Client: Which surface does this nanobody cover? The target is an ATPase F1/V1/A1 complex alpha/beta subunit N-terminal domain-containing protein from an Armatimonadota bacterium.

Target sequence: MVVGKIWRISGPLVIAENMKGAQVYEVVEVGDEALIGEIIGLEGDRAIIQVYEDTGGLTVGEKVVGTGKPLLPY

Starting nanobody: QVQLQESGGGLVQAGGSLRLSCAASGTIYRIKLMGWYRQAPGKEREFVATILSSGYARYADSVKGRFTISRDNAKNTVYLQMNSLKPEDTAVYYCAVMDVLGPSIFDFDFYWGQGTQVTVSS

Predicted starting complex, target first:
Amino acid sequence: MVVGKIWRISGPLVIAENMKGAQVYEVVEVGDEALIGEIIGLEGDRAIIQVYEDTGGLTVGEKVVGTGKPLLPY
Amino acid sequence: QVQLQESGGGLVQAGGSLRLSCAASGTIYRIKLMGWYRQAPGKEREFVATILSSGYARYADSVKGRFTISRDNAKNTVYLQMNSLKPEDTAVYYCAVMDVLGPSIFDFDFYWGQGTQVTVSS
Repeated sequence: MVVGKIWRISGPLVIAENMKGAQVYEVVEVGDEALIGEIIGLEGDRAIIQVYEDTGGLTVGEKVVGTGKPLLPY
Repeated sequence: QVQLQESGGGLVQAGGSLRLSCAASGTIYRIKLMGWYRQAPGKEREFVATILSSGYARYADSVKGRFTISRDNAKNTVYLQMNSLKPEDTAVYYCAVMDVLGPSIFDFDFYWGQGTQVTVSS
């Protein structure tokens, strides 16, 4: 199970680090509230994630938990 | 800088259709994501649909089967075809664009449009 942390928040987009082993289009749980997001890009051990719920309560350093499965087929 | 111009909003009866458009202009590098969010009075802005440059599209559950997102990469324009509209779809619809500025996907700017009102009467 991939467990990373929020490095940057920009609107509905979150960059997470320590995401080695994650896959593009993998569903992730973002933050302590486990908001639903989807990985839309990977570079090195970082992922860019589109979060589908309001990100106003998120802070840098909160966990990101990979689910290992996609929401939609690639 | 990227400028976004939304169009196609308006008043429509329940069961009707509208097509939203959003054209991106200005200094554009590589638009990865285009999409639509909406905000009803007294509510938080919510995800509606997004489409990546590859054509990969994602929809909110509340609009699946009724809304179709598409994009014209040559025109840097995203469309939202909204069918079978319900009063619950009444909101300001915002265009969203992610423009990647360099070789790294993490080097990006994110832009919101000014919004276009969609009102669905019963």

Consultant: It covers a face of strands and adjoining loops, where the target's hydrophobic L13, I15, I40 and I48 lie among charged R8, E38 and E43 and polar Q50. Numbering runs sequentially along each chain, with no antibody scheme. All structures and binding changes here come from computation, not measurement.

Client: What happens with L52G and F108L in the binder?

Consultant: The modelled interface deteriorates sharply. Originally, CDR2's L52 rests against the target's I40, and CDR3's F108 against its R8, S10, L13, I15 and I48. Both replacements remove hydrophobic bulk, but the variant has no reliable placement, and either could be responsible.

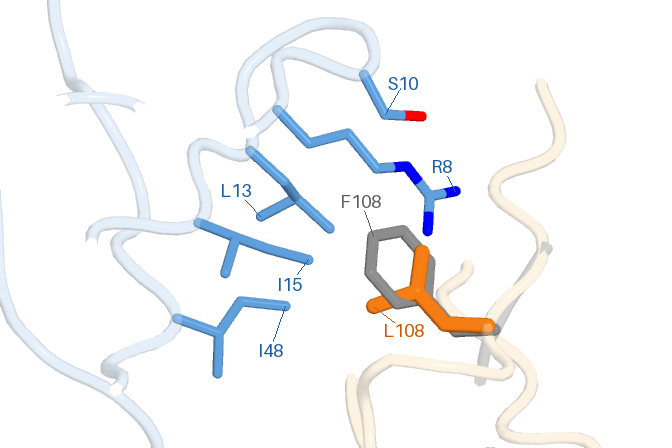
F108L laid onto the earlier pose near the target's L13, I15 and I48, with the old side chain gray, the new one orange and target residues blue. The close-ups each come from a single predicted structure, whose polar contacts are dashed; the text counts only contacts that most of the models share.

Client: And Y56M with S104H?

Consultant: That is a large predicted loss. CDR2's Y56 touches the target's Y25 and L72 and hydrogen-bonds to its E38, while CDR3's S104 bonds to its E43. Losing either hydroxyl might matter, but the variant's position is too uncertain to tell.

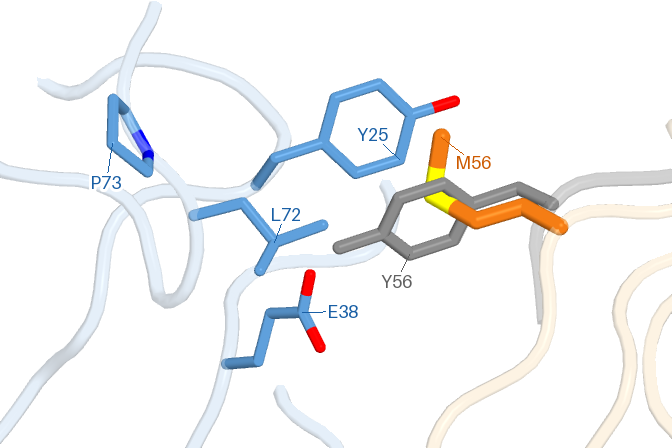
Y56M beside the target's Y25, E38 and L72.

Client: What about F106P in CDR3?

Consultant: It is predicted to bind far more weakly, with no dependable pose. F106 lies against the target's I15, E43, R46, A47 and I48, and its backbone hydrogen-bonds to the target's R8. Proline is short, lacks an amide hydrogen and constrains the loop, so it may disturb both packing and backbone bonding.

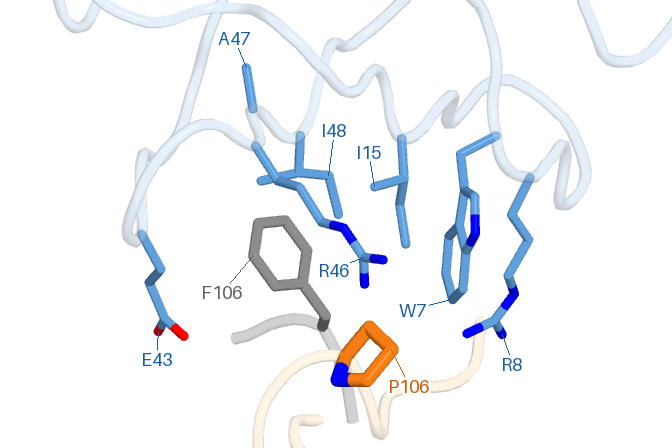
F106P laid onto the earlier pose near the target's R8, I15 and I48.

Client: How does F108Y fare?

Consultant: The modelled interface deteriorates, and the binder's placement becomes uncertain. Tyrosine adds only a hydroxyl, but the ring sits against the target's L13, I15 and I48, where a polar group may lack room or a partner.

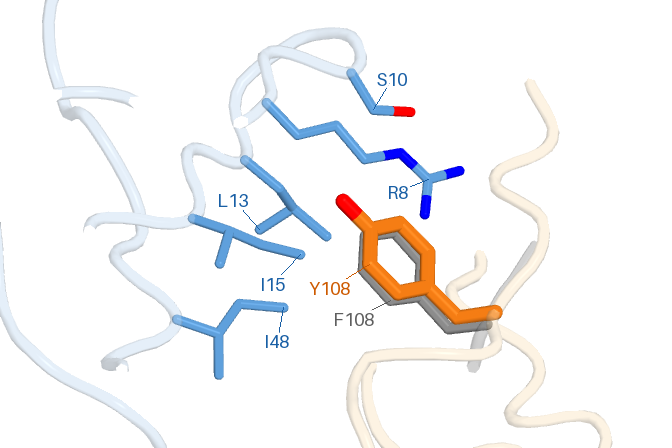
F108Y with the target's R8, S10, L13, I15 and I48.

Client: What does L33W do in CDR1?

Consultant: Predicted binding is about the same. Leucine only grazes the target's I40 and Q50, whereas tryptophan reaches P12, L13 and I40 and hydrogen-bonds to Q50. The binder's I105 and F110 also pick up the target's G41 and S10, respectively. The added contact brings no evident benefit, so leucine stays.

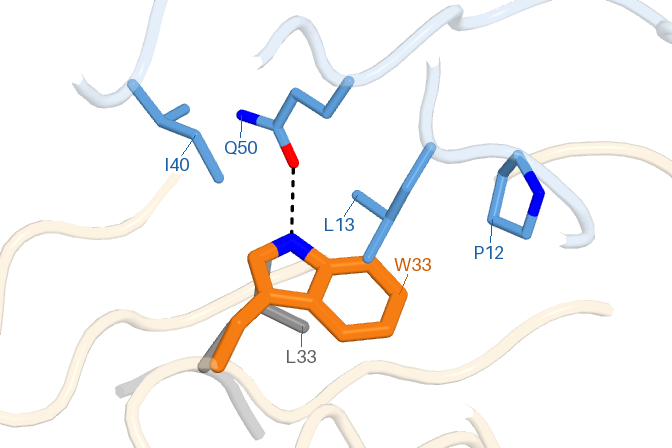
L33W with the target's P12, L13, I40 and Q50.

Client: And L52F with A57V, both in CDR2?

Consultant: The pair gives a predicted loss. Phenylalanine meets the target's I40 as leucine does, and neither residue at binder position 57 has a lasting contact. The binder's M98 loses the target's I48, and its I105 loses E43, suggesting that added bulk at either position shifts the fit.

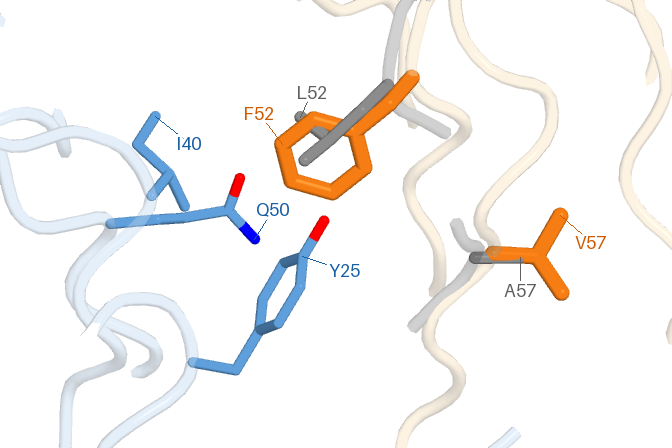
L52F and A57V with the target's Y25, I40 and Q50.

Client: What about T50D with A57T?

Consultant: This variant is predicted to bind more weakly and cannot be placed reliably. CDR2's T50 nestles against the target's Q50 and hydrogen-bonds to it. Aspartate could bury a charge there, although A57T, replacing a residue with no steady contact, may also contribute.

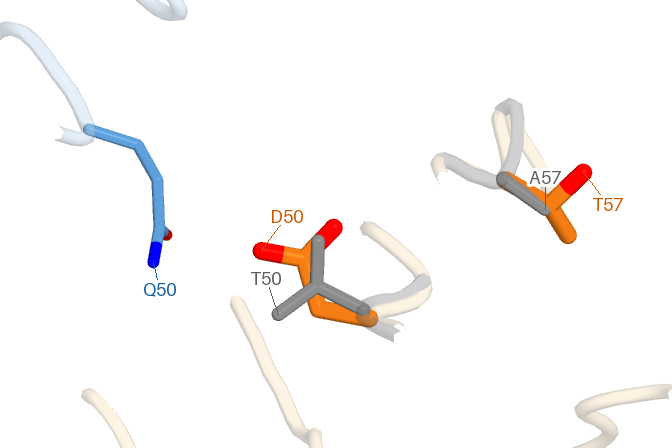
T50D and A57T with the target's Q50.

Client: And L52T alone?

Consultant: The result is a predicted loss, with an uncertain pose. Threonine is shorter and more polar than leucine, so it probably covers the target's hydrophobic I40 less well.

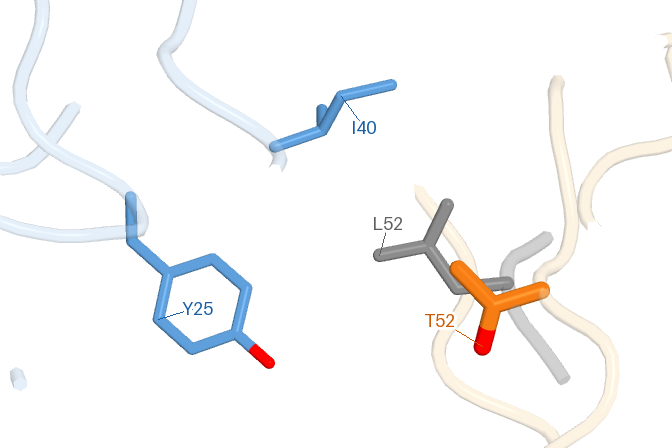
L52T beside the target's Y25 and I40.

Client: What does P103D do in CDR3?

Consultant: The modelled interface is essentially unchanged. Proline and aspartate both merely brush the target's E43, perhaps too lightly for the new charge to matter. Proline stays.

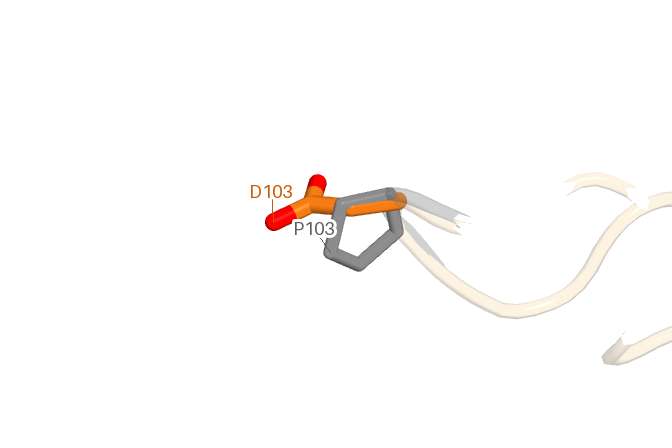
P103D, with no target residue close enough to be drawn.

Client: How about F106M?

Consultant: The modelled interface improves, and this becomes the working design. Methionine keeps the backbone bond to the target's R8 and the same neighbours, I15, E43, R46, A47 and I48. Its flexible chain may fit them better than a rigid ring, though the contacts alone do not explain the gain.

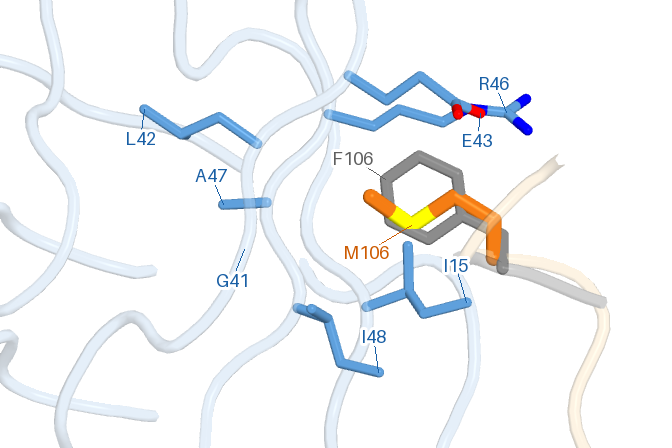
F106M among the target's I15, E43, R46, A47 and I48.

Client: From that design, what does S104N do?

Consultant: It is predicted to bind more weakly. Serine hydrogen-bonds to the target's E43, while asparagine only leans on it. The binder's Y37 gains a bond to the target's Q50, and its M106 reaches L42, but these apparently do not compensate. The short hydroxyl seems better placed for the carboxylate.

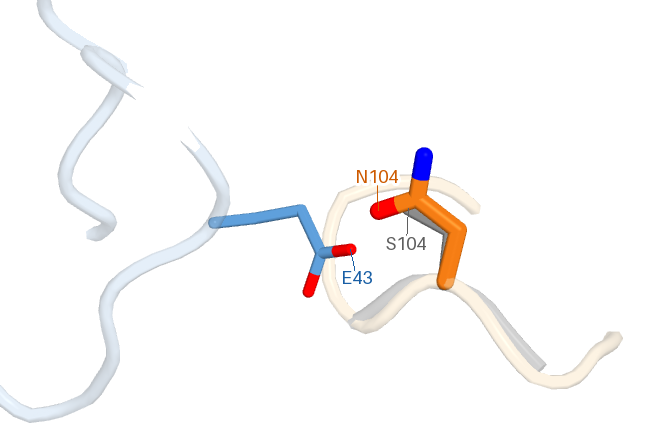
S104N beside the target's E43.

Client: And D109E in CDR3?

Consultant: Predicted binding holds level. Neither acid stays in contact with the target, so the extra length probably has nothing to engage. Aspartate remains.

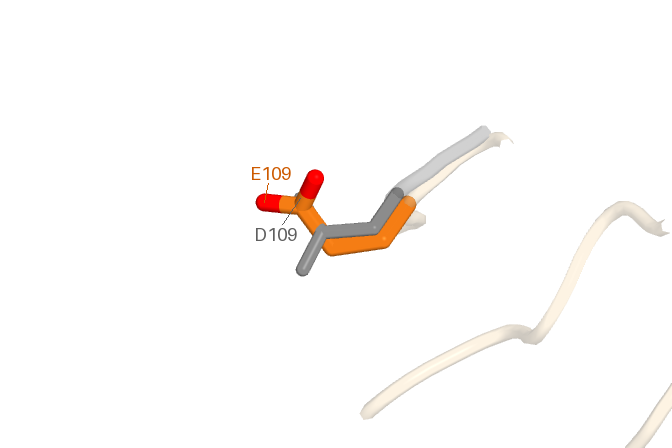
D109E, with no target residue near enough to be drawn.

Client: What about I105N, also in CDR3?

Consultant: The modelled interface deteriorates. Isoleucine lies against the target's I48; asparagine gives that up and hydrogen-bonds to the target's E43 through both backbone and side chain. Hydrophobic cover seems more valuable here than bonds that compete with water.

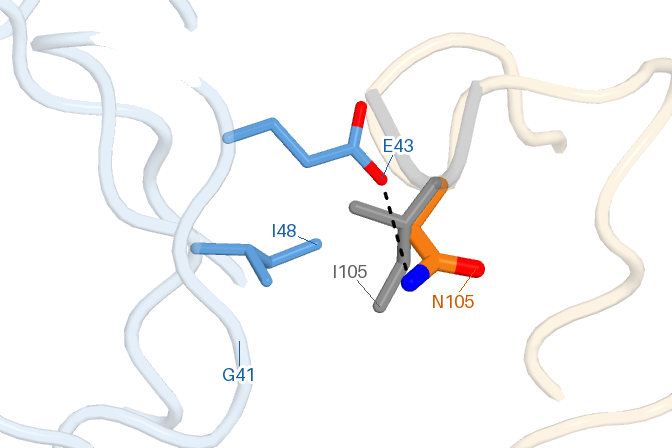
I105N with the target's G41, E43 and I48.

Client: How do R58Y and M106L fare together?

Consultant: They bring a predicted loss. CDR2's R58 forms a salt bridge with the target's E38 and touches its Y52, L71 and Y74, whereas tyrosine only skims E38 and Y52. The binder's L106 keeps the backbone bond but loses the target's A47 and I48, and its Y56 no longer presses against E38. Lost charge pairing, poorer packing or both could be responsible.

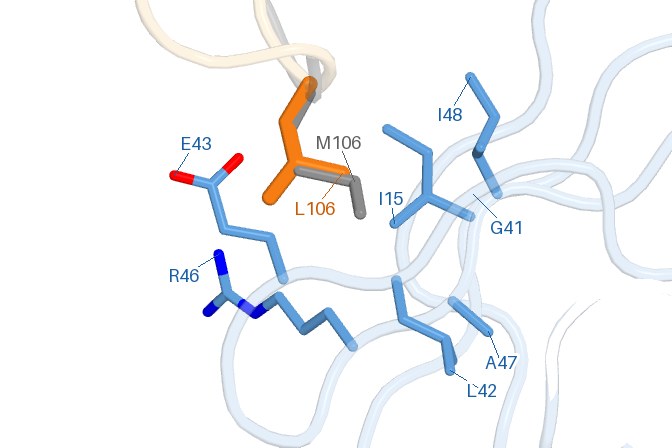
M106L among the target's I15, R46, A47 and I48.

Client: What does S54N do in CDR2?

Consultant: It is predicted to bind more tightly and joins the working design. Serine hardly reaches the target's Y25, while the longer asparagine hydrogen-bonds to it, which probably accounts for the gain.

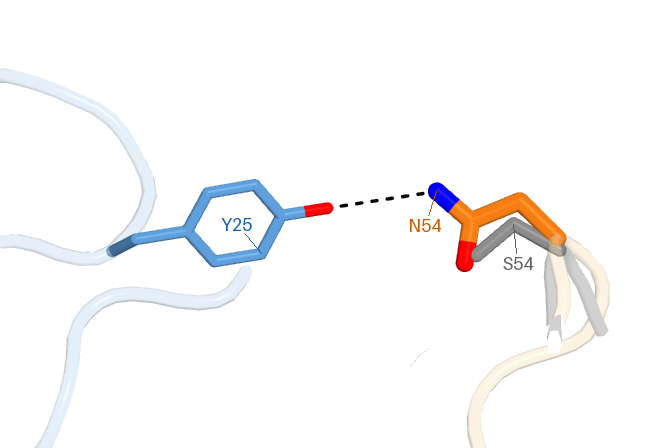
S54N beside the target's Y25.

Client: And L52Y with Y56N?

Consultant: The predicted loss is large. The binder's new Y52 keeps the target's I40, touches Y25 and bonds to E38, but its N56 gives up tyrosine's bond to E38 and scarcely meets Y25. The binder's Y37 takes over from T50 in bonding to the target's Q50, its R58 presses on E38, and its I105 loses E43. The rearranged fit seems poorer, though neither replacement can be singled out.

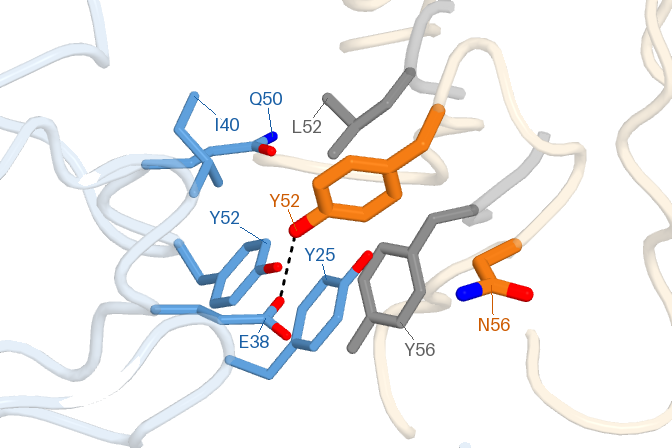
L52Y and Y56N with the target's Y25, E38, I40, Q50 and Y52.

Client: What about Y56R with V100I?

Consultant: This is a predicted gain, and both enter the working design. Arginine keeps contact with the target's Y25 and turns the hydrogen bond with its E38 into a salt bridge. CDR3 position 100 has no lasting contact either way, while the binder's I105 gains the target's L42. Charge pairing is a plausible cause, but V100I may contribute.

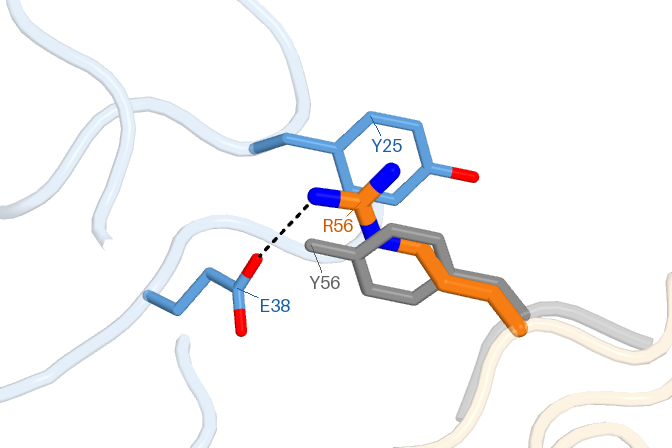
Y56R beside the target's Y25 and E38.

Client: And K32D with F110L?

Consultant: The modelled interface improves, so the working design takes both. In CDR1, lysine touches the target's I40, while aspartate makes no steady contact. In CDR3, leucine keeps the target's P12 and L13 but lets go of G11. The binder's L33 also settles against the target's Q50. The contacts do not clearly explain the gain or assign it to either replacement.

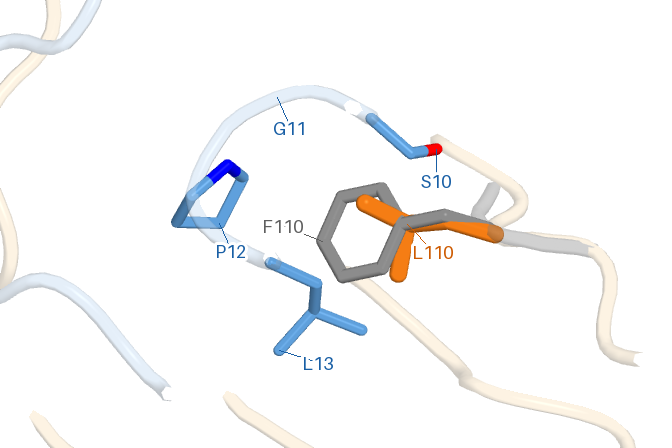
F110L with the target's S10, G11, P12 and L13.

Client: What does D109Y do?

Consultant: There is no appreciable predicted change. Aspartate just brushes the target's R8, and tyrosine finds no lasting partner, so this side chain appears peripheral. Aspartate is retained.

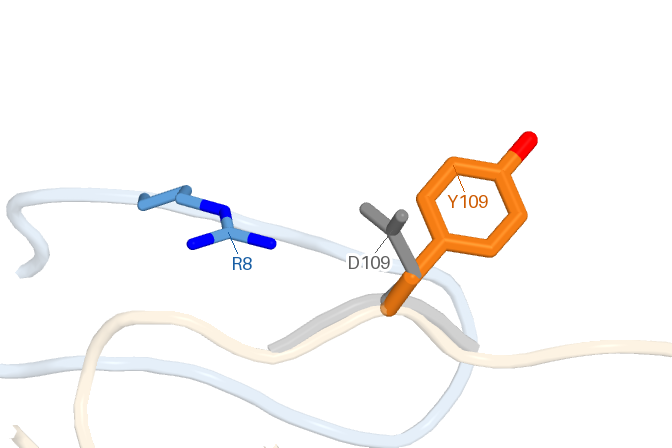
D109Y with the target's R8.

Client: Which design is best overall?

Consultant: The one carrying K32D, S54N, Y56R, V100I, F106M and F110L. It is predicted to bind far more tightly than the start, and its interface is modelled with confidence.

Final sequence: QVQLQESGGGLVQAGGSLRLSCAASGTIYRIDLMGWYRQAPGKEREFVATILSNGRARYADSVKGRFTISRDNAKNTVYLQMNSLKPEDTAVYYCAVMDILGPSIMDFDLYWGQGTQVTVSS

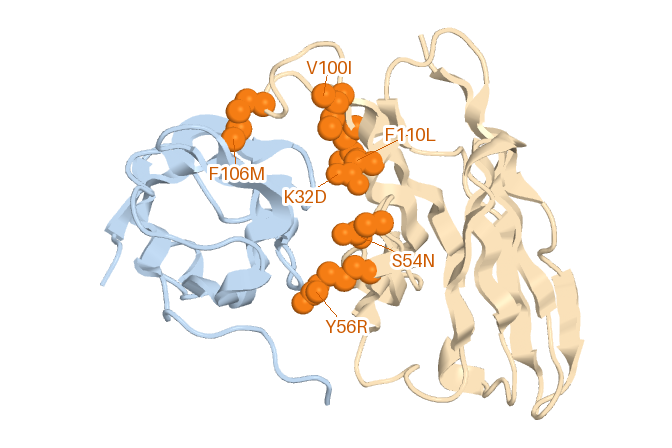
The whole final complex, with the target pale blue, the binder pale orange and side chains that differ from the start as orange spheres.

Client: So what does this target want from a binder?

Consultant: The predictions favor hydrophobic cover over the target's L13, I15 and I48, supplied by the binder's M98, I105, flexible M106 and aromatic F108, with backbone bonds to the target's R8 and E43. The binder's L110 and framework Y37 and W112 cover the target's P12, and leucine at binder position 52 suits its I40.

Around that core, they favor arginines at binder positions 56 and 58 facing the target's E38, asparagine at 54 for its Y25, threonine at 50 for its Q50 and serine at 104 for its E43. The preferences at 50, 56 and 58 rest on paired replacements and are less certain.

They disfavor proline at binder position 106, tyrosine at 108, asparagine at 104 or 105, and threonine at 52. The replacements at 33, 103 and 109 make little difference, and extra contacts alone do not ensure a predicted gain.